Client: What are we starting from, and how does it sit on the target?

Consultant: The target is a response regulatory domain-containing protein, and the binder is a nanobody. Residues are numbered sequentially along each chain as shown, not by an antibody scheme.

Target sequence: MSPTLPGNTGLPCRLILVVEDEPTIREFLCEILEDEGFATQGVPTADEALVFIDRHPEQVRLLLTDITMPGTLNGAGLANRVRERWPAMPVLVMSGYETPQSSGIRYPVSFIRKPWTIGQILDSVGDALKPEGGRLQ

Starting nanobody: EVQLVESGGGLVQAGGSLGLSCSASGLTSSIYLMGWYRQAPGKQREFVARITRSMRTRYADTVKGRFTISRDNAKNTVYLQMNSLKPEDTAVYYCSSWTDYPEQYWGQGTLVTVSS

Backbone model:
Amino acid sequence: MSPTLPGNTGLPCRLILVVEDEPTIREFLCEILEDEGFATQGVPTADEALVFIDRHPEQVRLLLTDITMPGTLNGAGLANRVRERWPAMPVLVMSGYETPQSSGIRYPVSFIRKPWTIGQILDSVGDALKPEGGRLQ
Amino acid sequence: EVQLVESGGGLVQAGGSLGLSCSASGLTSSIYLMGWYRQAPGKQREFVARITRSMRTRYADTVKGRFTISRDNAKNTVYLQMNSLKPEDTAVYYCSSWTDYPEQYWGQGTLVTVSS
Repeated sequence: MSPTLPGNTGLPCRLILVVEDEPTIREFLCEILEDEGFATQGVPTADEALVFIDRHPEQVRLLLTDITMPGTLNGAGLANRVRERWPAMPVLVMSGYETPQSSGIRYPVSFIRKPWTIGQILDSVGDALKPEGGRLQ
Repeated sequence: EVQLVESGGGLVQAGGSLGLSCSASGLTSSIYLMGWYRQAPGKQREFVARITRSMRTRYADTVKGRFTISRDNAKNTVYLQMNSLKPEDTAVYYCSSWTDYPEQYWGQGTLVTVSS
């Protein structure tokens, strides 16, 4: 039997892309989001995140990224490139910096200061996914 | 101070079963995620199983169908029932937990030896 299940092929699979270099934190973030009903994909670097988004931009409903990661591109650079190329994609950044501008981000993004709690992550994800008619960019 | 204490390790014949438990104490916040990892001699620590406060479970492919994780939220205790044990399951098994204010804690480990 090969019939299409409802919600499986009639709608794109939309996930939260989690970018975090520390594997236990990355797995933890994916677990708390999946426990709340979100689909997730974790990647360890900004470069892998860009490759994923370039191949599947319609499948990513939110980019959740840490700022500090190894490699030539950090999370602020990732956020800037994503906002430039895919301006409709919400971006939520986890950072030790006080403001998005302090981290080098030049576009509007959702922002969580470290240290964070599970509740703050979930509230911020929910807020980042909300449509806002008065905040068109 | 948060402490995780594993128990139930030991020597078991291949094909046998063994149950592990891990109790958390010293908590100042609730535990969201509890799990088990293992480290065999000469290998890196690897994921075995984990369970959320809402009882959603995840297993490594190497243990699916043989191991079952469960937890008692009232006792802050996680269990690992290991069935159909193989010599390659021989390892030190570590309990881990993540609190709501996310800090990760580790137990001291308990040795499981599966003889052929």

All the structures here are models, and every verdict comes from predicted interface scores, not from measured affinities. In the starting model, the nanobody lies across target helix residues running from Thr24 to Asp35, and also meets Trp116, Thr117 and Ile118. That surface mixes acidic residues (Glu27, Glu31, Glu34, Asp35) with greasy ones (Phe28, Ile32, Trp116, Ile118). The binder's CDR2 brings Arg50, Arg56 and Arg58 to the acids, while Thr52 and Ser54 hydrogen-bond to target Asp35. From CDR1, Tyr32 and Leu33 pack against the helix. From CDR3, Trp98 covers target Thr24, Ile25 and Phe28, with Asp100 to Gln104 alongside.

Client: Start with CDR2. What's the effect of Arg58→Gln on binding to the target?

Consultant: Negative, by prediction. In the parent, Arg58 packs against target Glu31 and forms a salt bridge with it. Gln58 has no reliably modelled position. The likely reason is charge: glutamine is polar but neutral, so it can't replace that salt bridge. The parent stays.

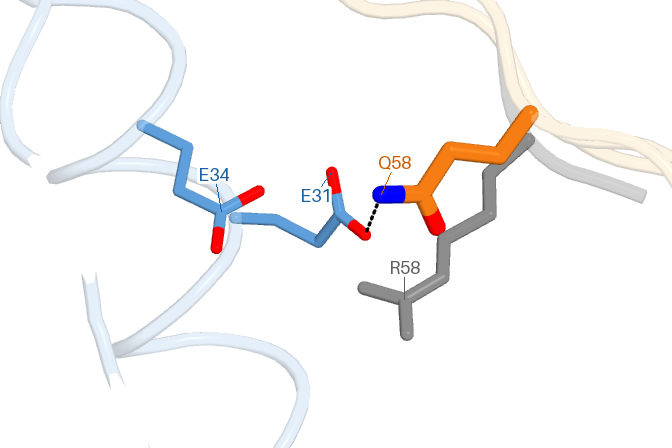
Arg58→Gln close-up, with the old side chain in gray, the new one in orange and target residues Glu31 and Glu34 in blue. Each close-up shows one of several predicted models, with close polar atoms joined by dashes; the description keeps to bonds found in a majority of the models.

Client: I'm deciding whether to order the Ser54→Asp/Asp100→Glu mutant. Does it bind the target better or worse than the parent?

Consultant: Worse; binding is predicted to drop. Ser54 hydrogen-bonds to target Asp35, and the backbone of Asp100 hydrogen-bonds to the backbone of target Ile118. Neither new residue is placed with confidence. Asp54 probably suffers from putting a negative charge near an acidic target residue, but the swaps came together, so the blame can't be divided. The parent is unchanged.

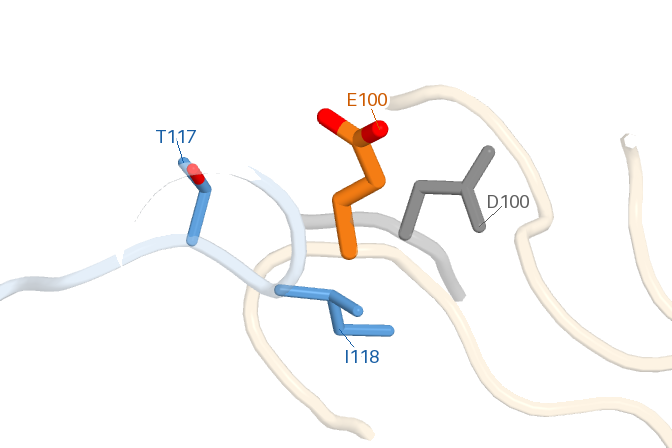
The Asp100→Glu swap in CDR3, near target Thr117 and Ile118.

Client: Would Pro102→Trp disrupt binding to the target?

Consultant: Yes, and the predicted loss is large. Pro102 is a compact CDR3 residue packing against target Trp116. Trp102 could in principle offer more aromatic surface, but the model finds no dependable position for it. Its bulk may simply be too much for this spot. We keep the parent.

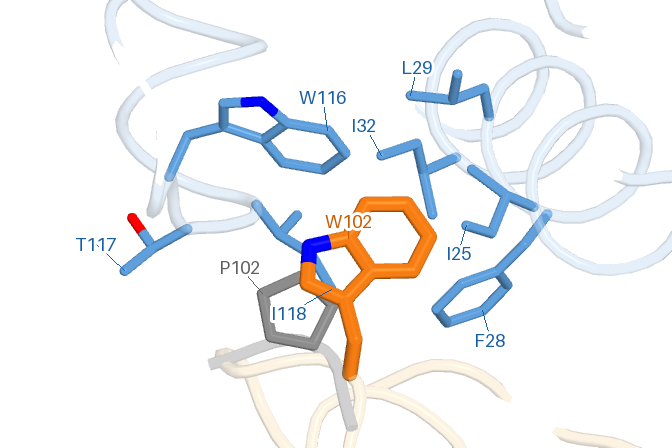
Pro102→Trp, shown with target residues including Phe28, Trp116 and Ile118.

Client: What about Tyr32→Phe/Gln104→His, one swap in CDR1 and one in CDR3? What's the effect?

Consultant: Positive, in the predictions. Tyr32 packs on target Ile32, Asp35 and Ile118 and hydrogen-bonds to Asp35. Phe32 gives up that hydrogen bond but still packs on all three, and adds target Phe28 and Glu31. At 104, a hydrogen bond to target Thr24 gives way to packing on the same residue. A plausible reason is that the less polar phenylalanine suits the greasy part of this surface, though the pair can't be separated. This mutant becomes the parent.

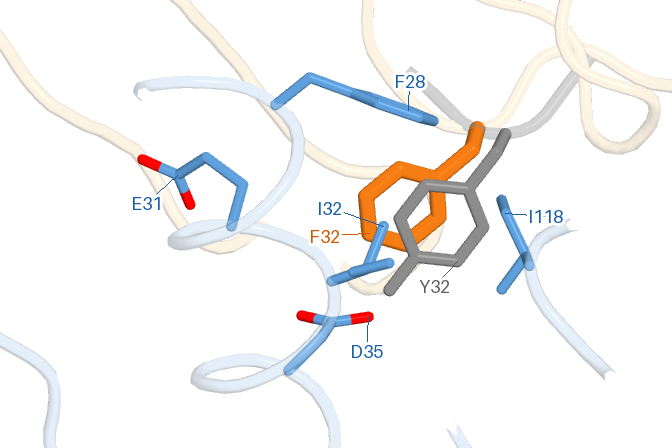
Tyr32→Phe in CDR1, with target Phe28, Glu31, Ile32, Asp35 and Ile118.

Client: On that new parent, does Thr52→Leu bind the target better or worse?

Consultant: Worse, according to the model. Thr52 in CDR2 packs on target Glu31 and Asp35 and hydrogen-bonds to Asp35. Leu52 keeps the packing but has no side-chain group for the hydrogen bond, which probably matters beside an acid. The parent carries on with Thr52.

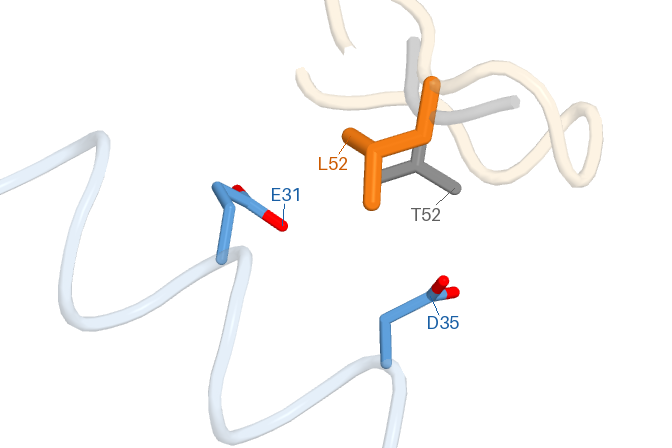
Thr52→Leu in CDR2, with target Glu31 and Asp35.

Client: Would Phe32→Leu/Leu33→Gly disrupt binding?

Consultant: Yes, severely, if the prediction holds. Phe32 packs across five target residues, from Phe28 to Ile118, and its neighbor Leu33 packs on Phe28 and Glu31. In the mutant, neither position is modelled with confidence. Both swaps remove greasy side-chain surface, glycine nearly all of it, which likely weakens the CDR1 contact. Which one costs more is unknown. The parent stands.

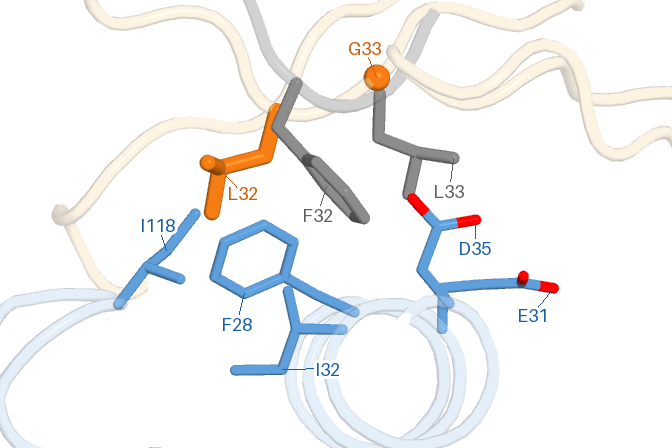
Phe32→Leu/Leu33→Gly, laid onto the earlier design's pose, with target Phe28, Glu31, Ile32, Asp35 and Ile118.

Client: And Ser54→Gly/Asp100→Met?

Consultant: Negative, as predicted. Ser54's hydrogen bond to target Asp35 goes, since glycine has no side chain to make it, and Gly54 has no steady contact with the target. Met100 still packs on target Ile118, as Asp100 does, but the backbone hydrogen bond there is lost. The two changes can't be weighed separately. The parent is retained.

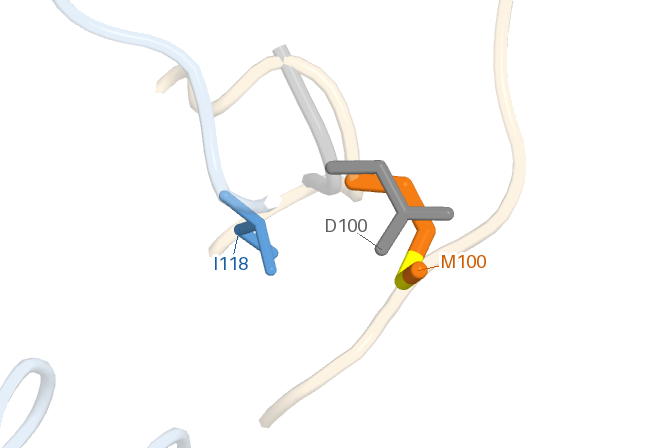
The Asp100→Met swap, beside target Ile118.

Client: I might order Phe32→Arg/Ser54→Thr. Better or worse than the parent?

Consultant: Worse, on the computed ranking. Arg32 forms a salt bridge with target Glu36, but of Phe32's five packing partners it keeps only Ile118. Thr54 still hydrogen-bonds to target Asp35 and packs on it too. The likeliest cost is the lost aromatic packing at 32, though the paired swap leaves that unproven. The parent remains as it was.

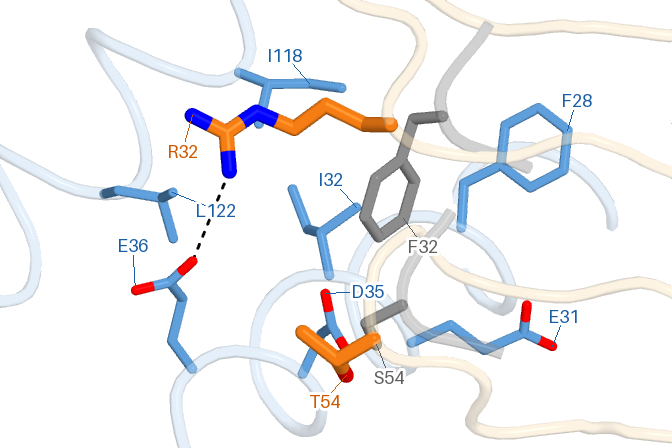
Phe32→Arg/Ser54→Thr, with target residues including Phe28, Asp35, Glu36 and Ile118.

Client: Would Tyr101→Asp, in CDR3, disrupt binding to the target?

Consultant: No, it's predicted to enhance binding. The contacts don't tell us why. Tyr101 only grazes target Trp116 and Thr117, and Asp101 does much the same. The model even loses the backbone hydrogen bond between neighboring Asp100 and target Ile118. The safest reading is that a large aromatic isn't needed here. Asp101 goes into the parent.

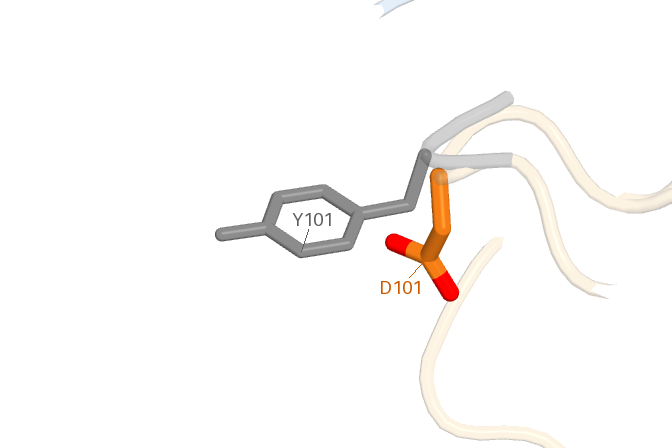
Tyr101→Asp in CDR3, where no target residue lies close enough to be drawn.

Client: Next, Trp98→Tyr. What's the effect?

Consultant: Negative, with a large predicted drop. Trp98 packs on target Thr24, Ile25 and Phe28. Tyr98 is still aromatic and still reaches Thr24 and Phe28, but loses Ile25. Tyrosine's smaller, more polar side chain probably covers this greasy patch less well. The backbone hydrogen bond from Asp100 to target Ile118 returns, yet doesn't rescue the mutant. Trp98 stays in the parent.

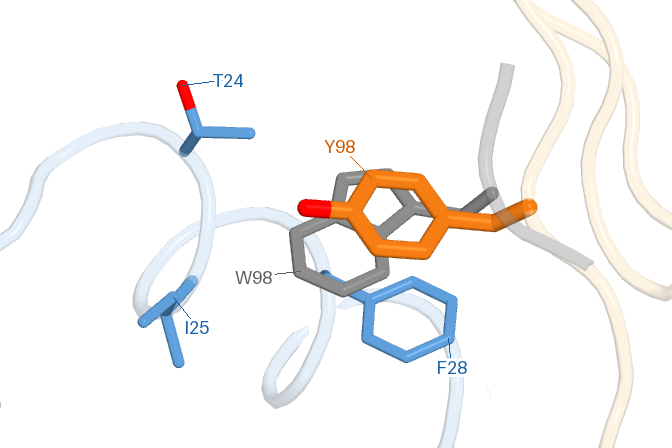
Trp98→Tyr in CDR3, with target Thr24, Ile25 and Phe28.

Client: Back to position 58, this time Arg58→Tyr. Better or worse?

Consultant: Much worse, by prediction. In the current parent, Arg58 forms its salt bridge with target Glu34. Tyr58 can't carry that positive charge, and the model doesn't settle on a place for it. As with the earlier glutamine, losing the charge is the likely problem. Arg58 is kept.

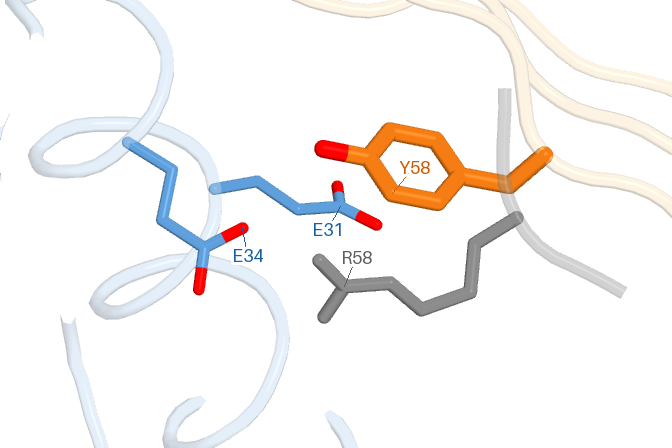
Arg58→Tyr in CDR2, with target Glu31 and Glu34.

Client: Would Thr52→Tyr disrupt binding? It at least keeps a hydroxyl.

Consultant: Yes, with a large predicted loss. Thr52 packs on target Glu31 and Asp35 and hydrogen-bonds to Asp35. Tyr52 does have a hydroxyl, but on a much bigger side chain, and its position isn't modelled with any confidence. Size is the probable obstacle. The parent holds on to Thr52.

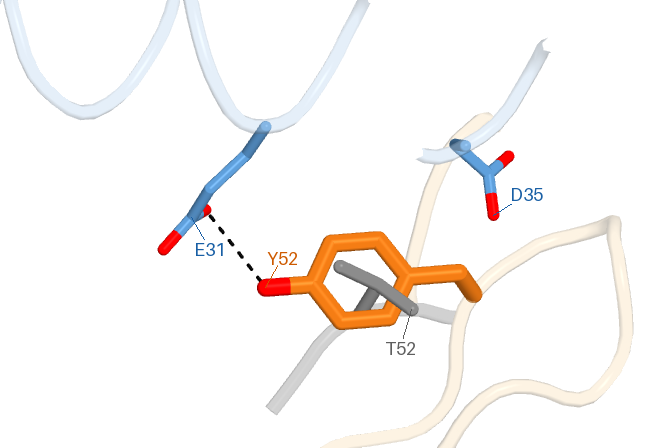
Thr52→Tyr in CDR2, with target Glu31 and Asp35.

Client: What does Asp100→Trp do?

Consultant: Negative, the model says. Asp100 makes only slight contact with target Ile118 in this parent, whereas Trp100 packs on it. So the mutant gains a contact and still ranks lower, and the listed contacts don't explain that. Asp100 remains.

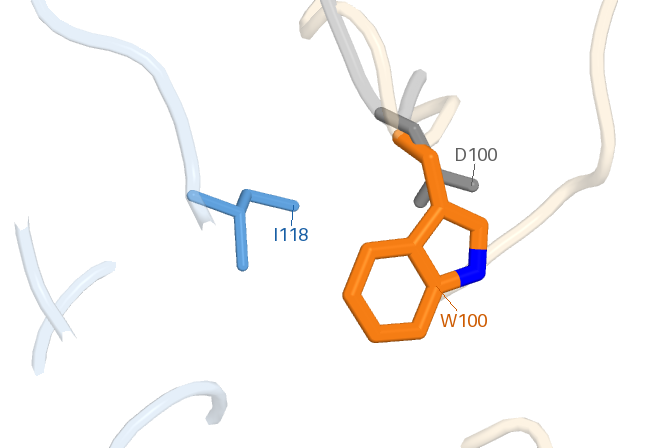
Asp100→Trp in CDR3, with target Ile118.

Client: I'm also considering Pro102→Ala. Does it bind better or worse than the parent?

Consultant: Better; binding is predicted to improve. Pro102 packs on target Phe28 and Trp116, and the smaller Ala102 keeps both contacts. The backbone hydrogen bond between Asp100 and target Ile118 also reappears. Perhaps alanine, without proline's ring, lets the loop settle more easily, but that is an inference. Ala102 joins the parent.

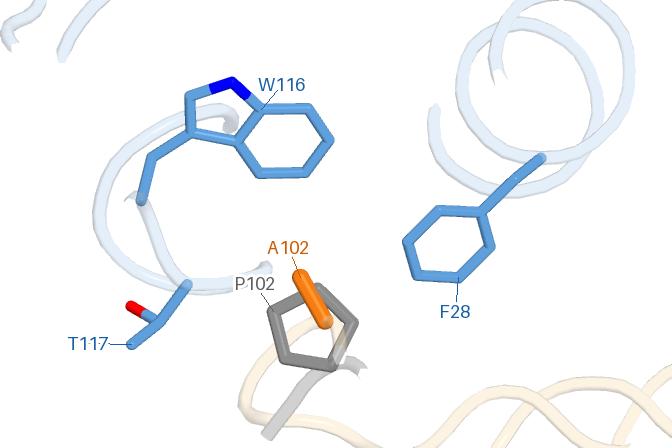
Pro102→Ala in CDR3, with target Phe28, Trp116 and Thr117.

Client: Would Arg50→Tyr/Thr52→Lys disrupt binding?

Consultant: Yes, heavily, in the predictions. Arg50 packs on target Glu27 and Glu31 and has salt bridges with both. Tyr50 keeps the packing but offers only a hydrogen bond to Glu31. Lys52 gains salt bridges with target Glu31 and Asp35, while the binder's Arg56 loses its own with Glu31. Moving the positive charge from 50 to 52 apparently doesn't compensate, though the pair hides each swap's share. The parent is unaltered.

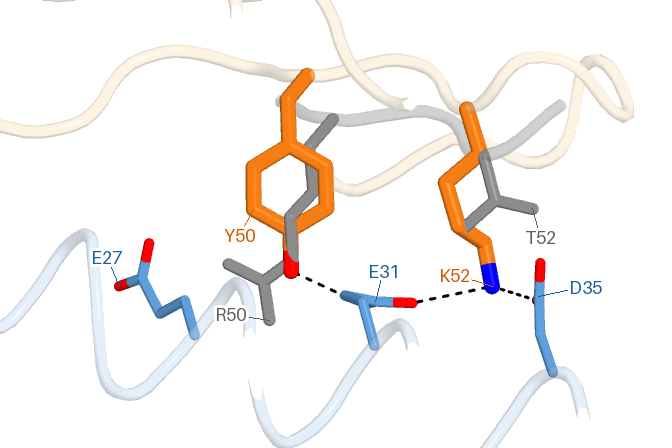
Arg50→Tyr/Thr52→Lys in CDR2, with target Glu27, Glu31 and Asp35.

Client: And Arg50→Thr/Ala102→Glu?

Consultant: Negative, again with a large predicted drop. Thr50 has no charge to pair with target Glu27 and Glu31, and Glu102 puts a charge where Ala102 packs on target Phe28 and Trp116. Neither is confidently placed. Both changes look unfavorable, but they weren't tested apart. We stay with the parent.

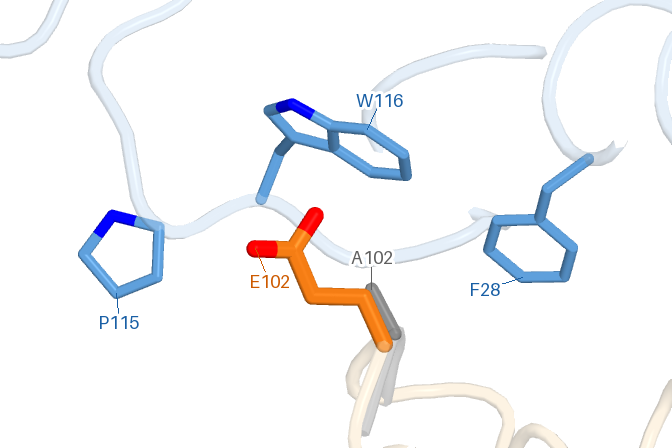
The Ala102→Glu swap, with target Phe28, Pro115 and Trp116.

Client: One more at position 100: Asp100→Asn. Better or worse?

Consultant: Worse, by the model's ranking. Asn100 keeps the backbone hydrogen bond to target Ile118 and even packs on that residue. The plain difference is the lost negative charge, but no contact shows what that charge does, so the cause stays open. Asp100 is kept.

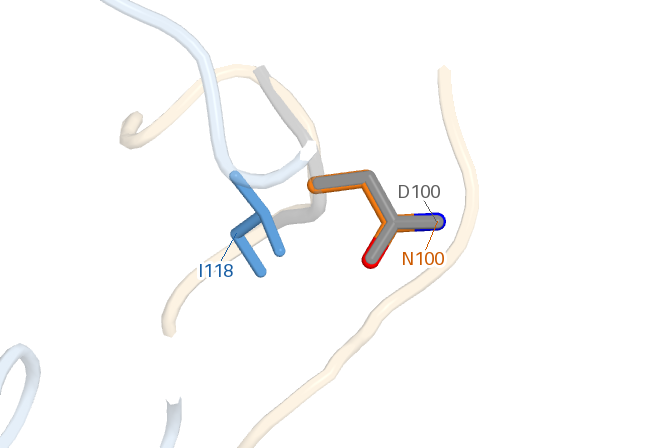
Asp100→Asn in CDR3, with target Ile118.

Client: So which design comes out on top?

Consultant: The parent carrying Tyr32→Phe, Gln104→His, Tyr101→Asp and Pro102→Ala. It is predicted to be far better than the starting nanobody, and its interface is modelled with confidence.

Final nanobody: EVQLVESGGGLVQAGGSLGLSCSASGLTSSIFLMGWYRQAPGKQREFVARITRSMRTRYADTVKGRFTISRDNAKNTVYLQMNSLKPEDTAVYYCSSWTDDAEHYWGQGTLVTVSS

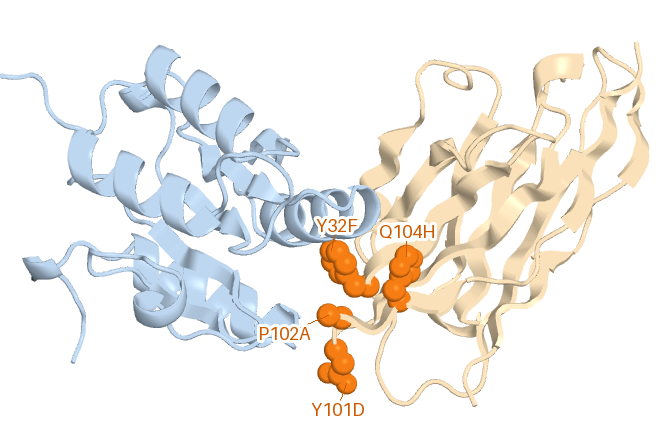
The whole final complex, target in pale blue and nanobody in pale orange, with the side chains that differ from the start as orange spheres.

Client: What does this target want from a binder, then?

Consultant: The predictions favor positive charge facing the target's acidic helix. Arg58 is the clearest case, since neutral glutamine and tyrosine both rank lower. Arg50 looks similar, though it was only changed in pairs, and Arg56 makes salt bridges but was never tested.

Between those arginines, position 52 favors a small side chain that can hydrogen-bond to target Asp35: leucine and tyrosine both fall short, and lysine did too, alongside a change at 50. Ser54 makes a similar hydrogen bond, but it was only ever swapped with a partner, so its own weight is uncertain.

The greasy patch around target Phe28 favors broad, nonpolar surface. Trp98 should stay, as even tyrosine costs a lot. Phe32 with Leu33 looks like a good CDR1 pairing, with the same caution about combined swaps.

In CDR3, keep position 102 small: alanine ranks above proline, and tryptophan far below it. Keep Asp100, since every replacement tried ranks lower, even those that pack on target Ile118. Asp101 is favored over tyrosine for reasons the contacts don't reveal. Above all, avoid giving up the arginines' charge, crowding positions 52 and 102, or assuming that an added contact means a better binder.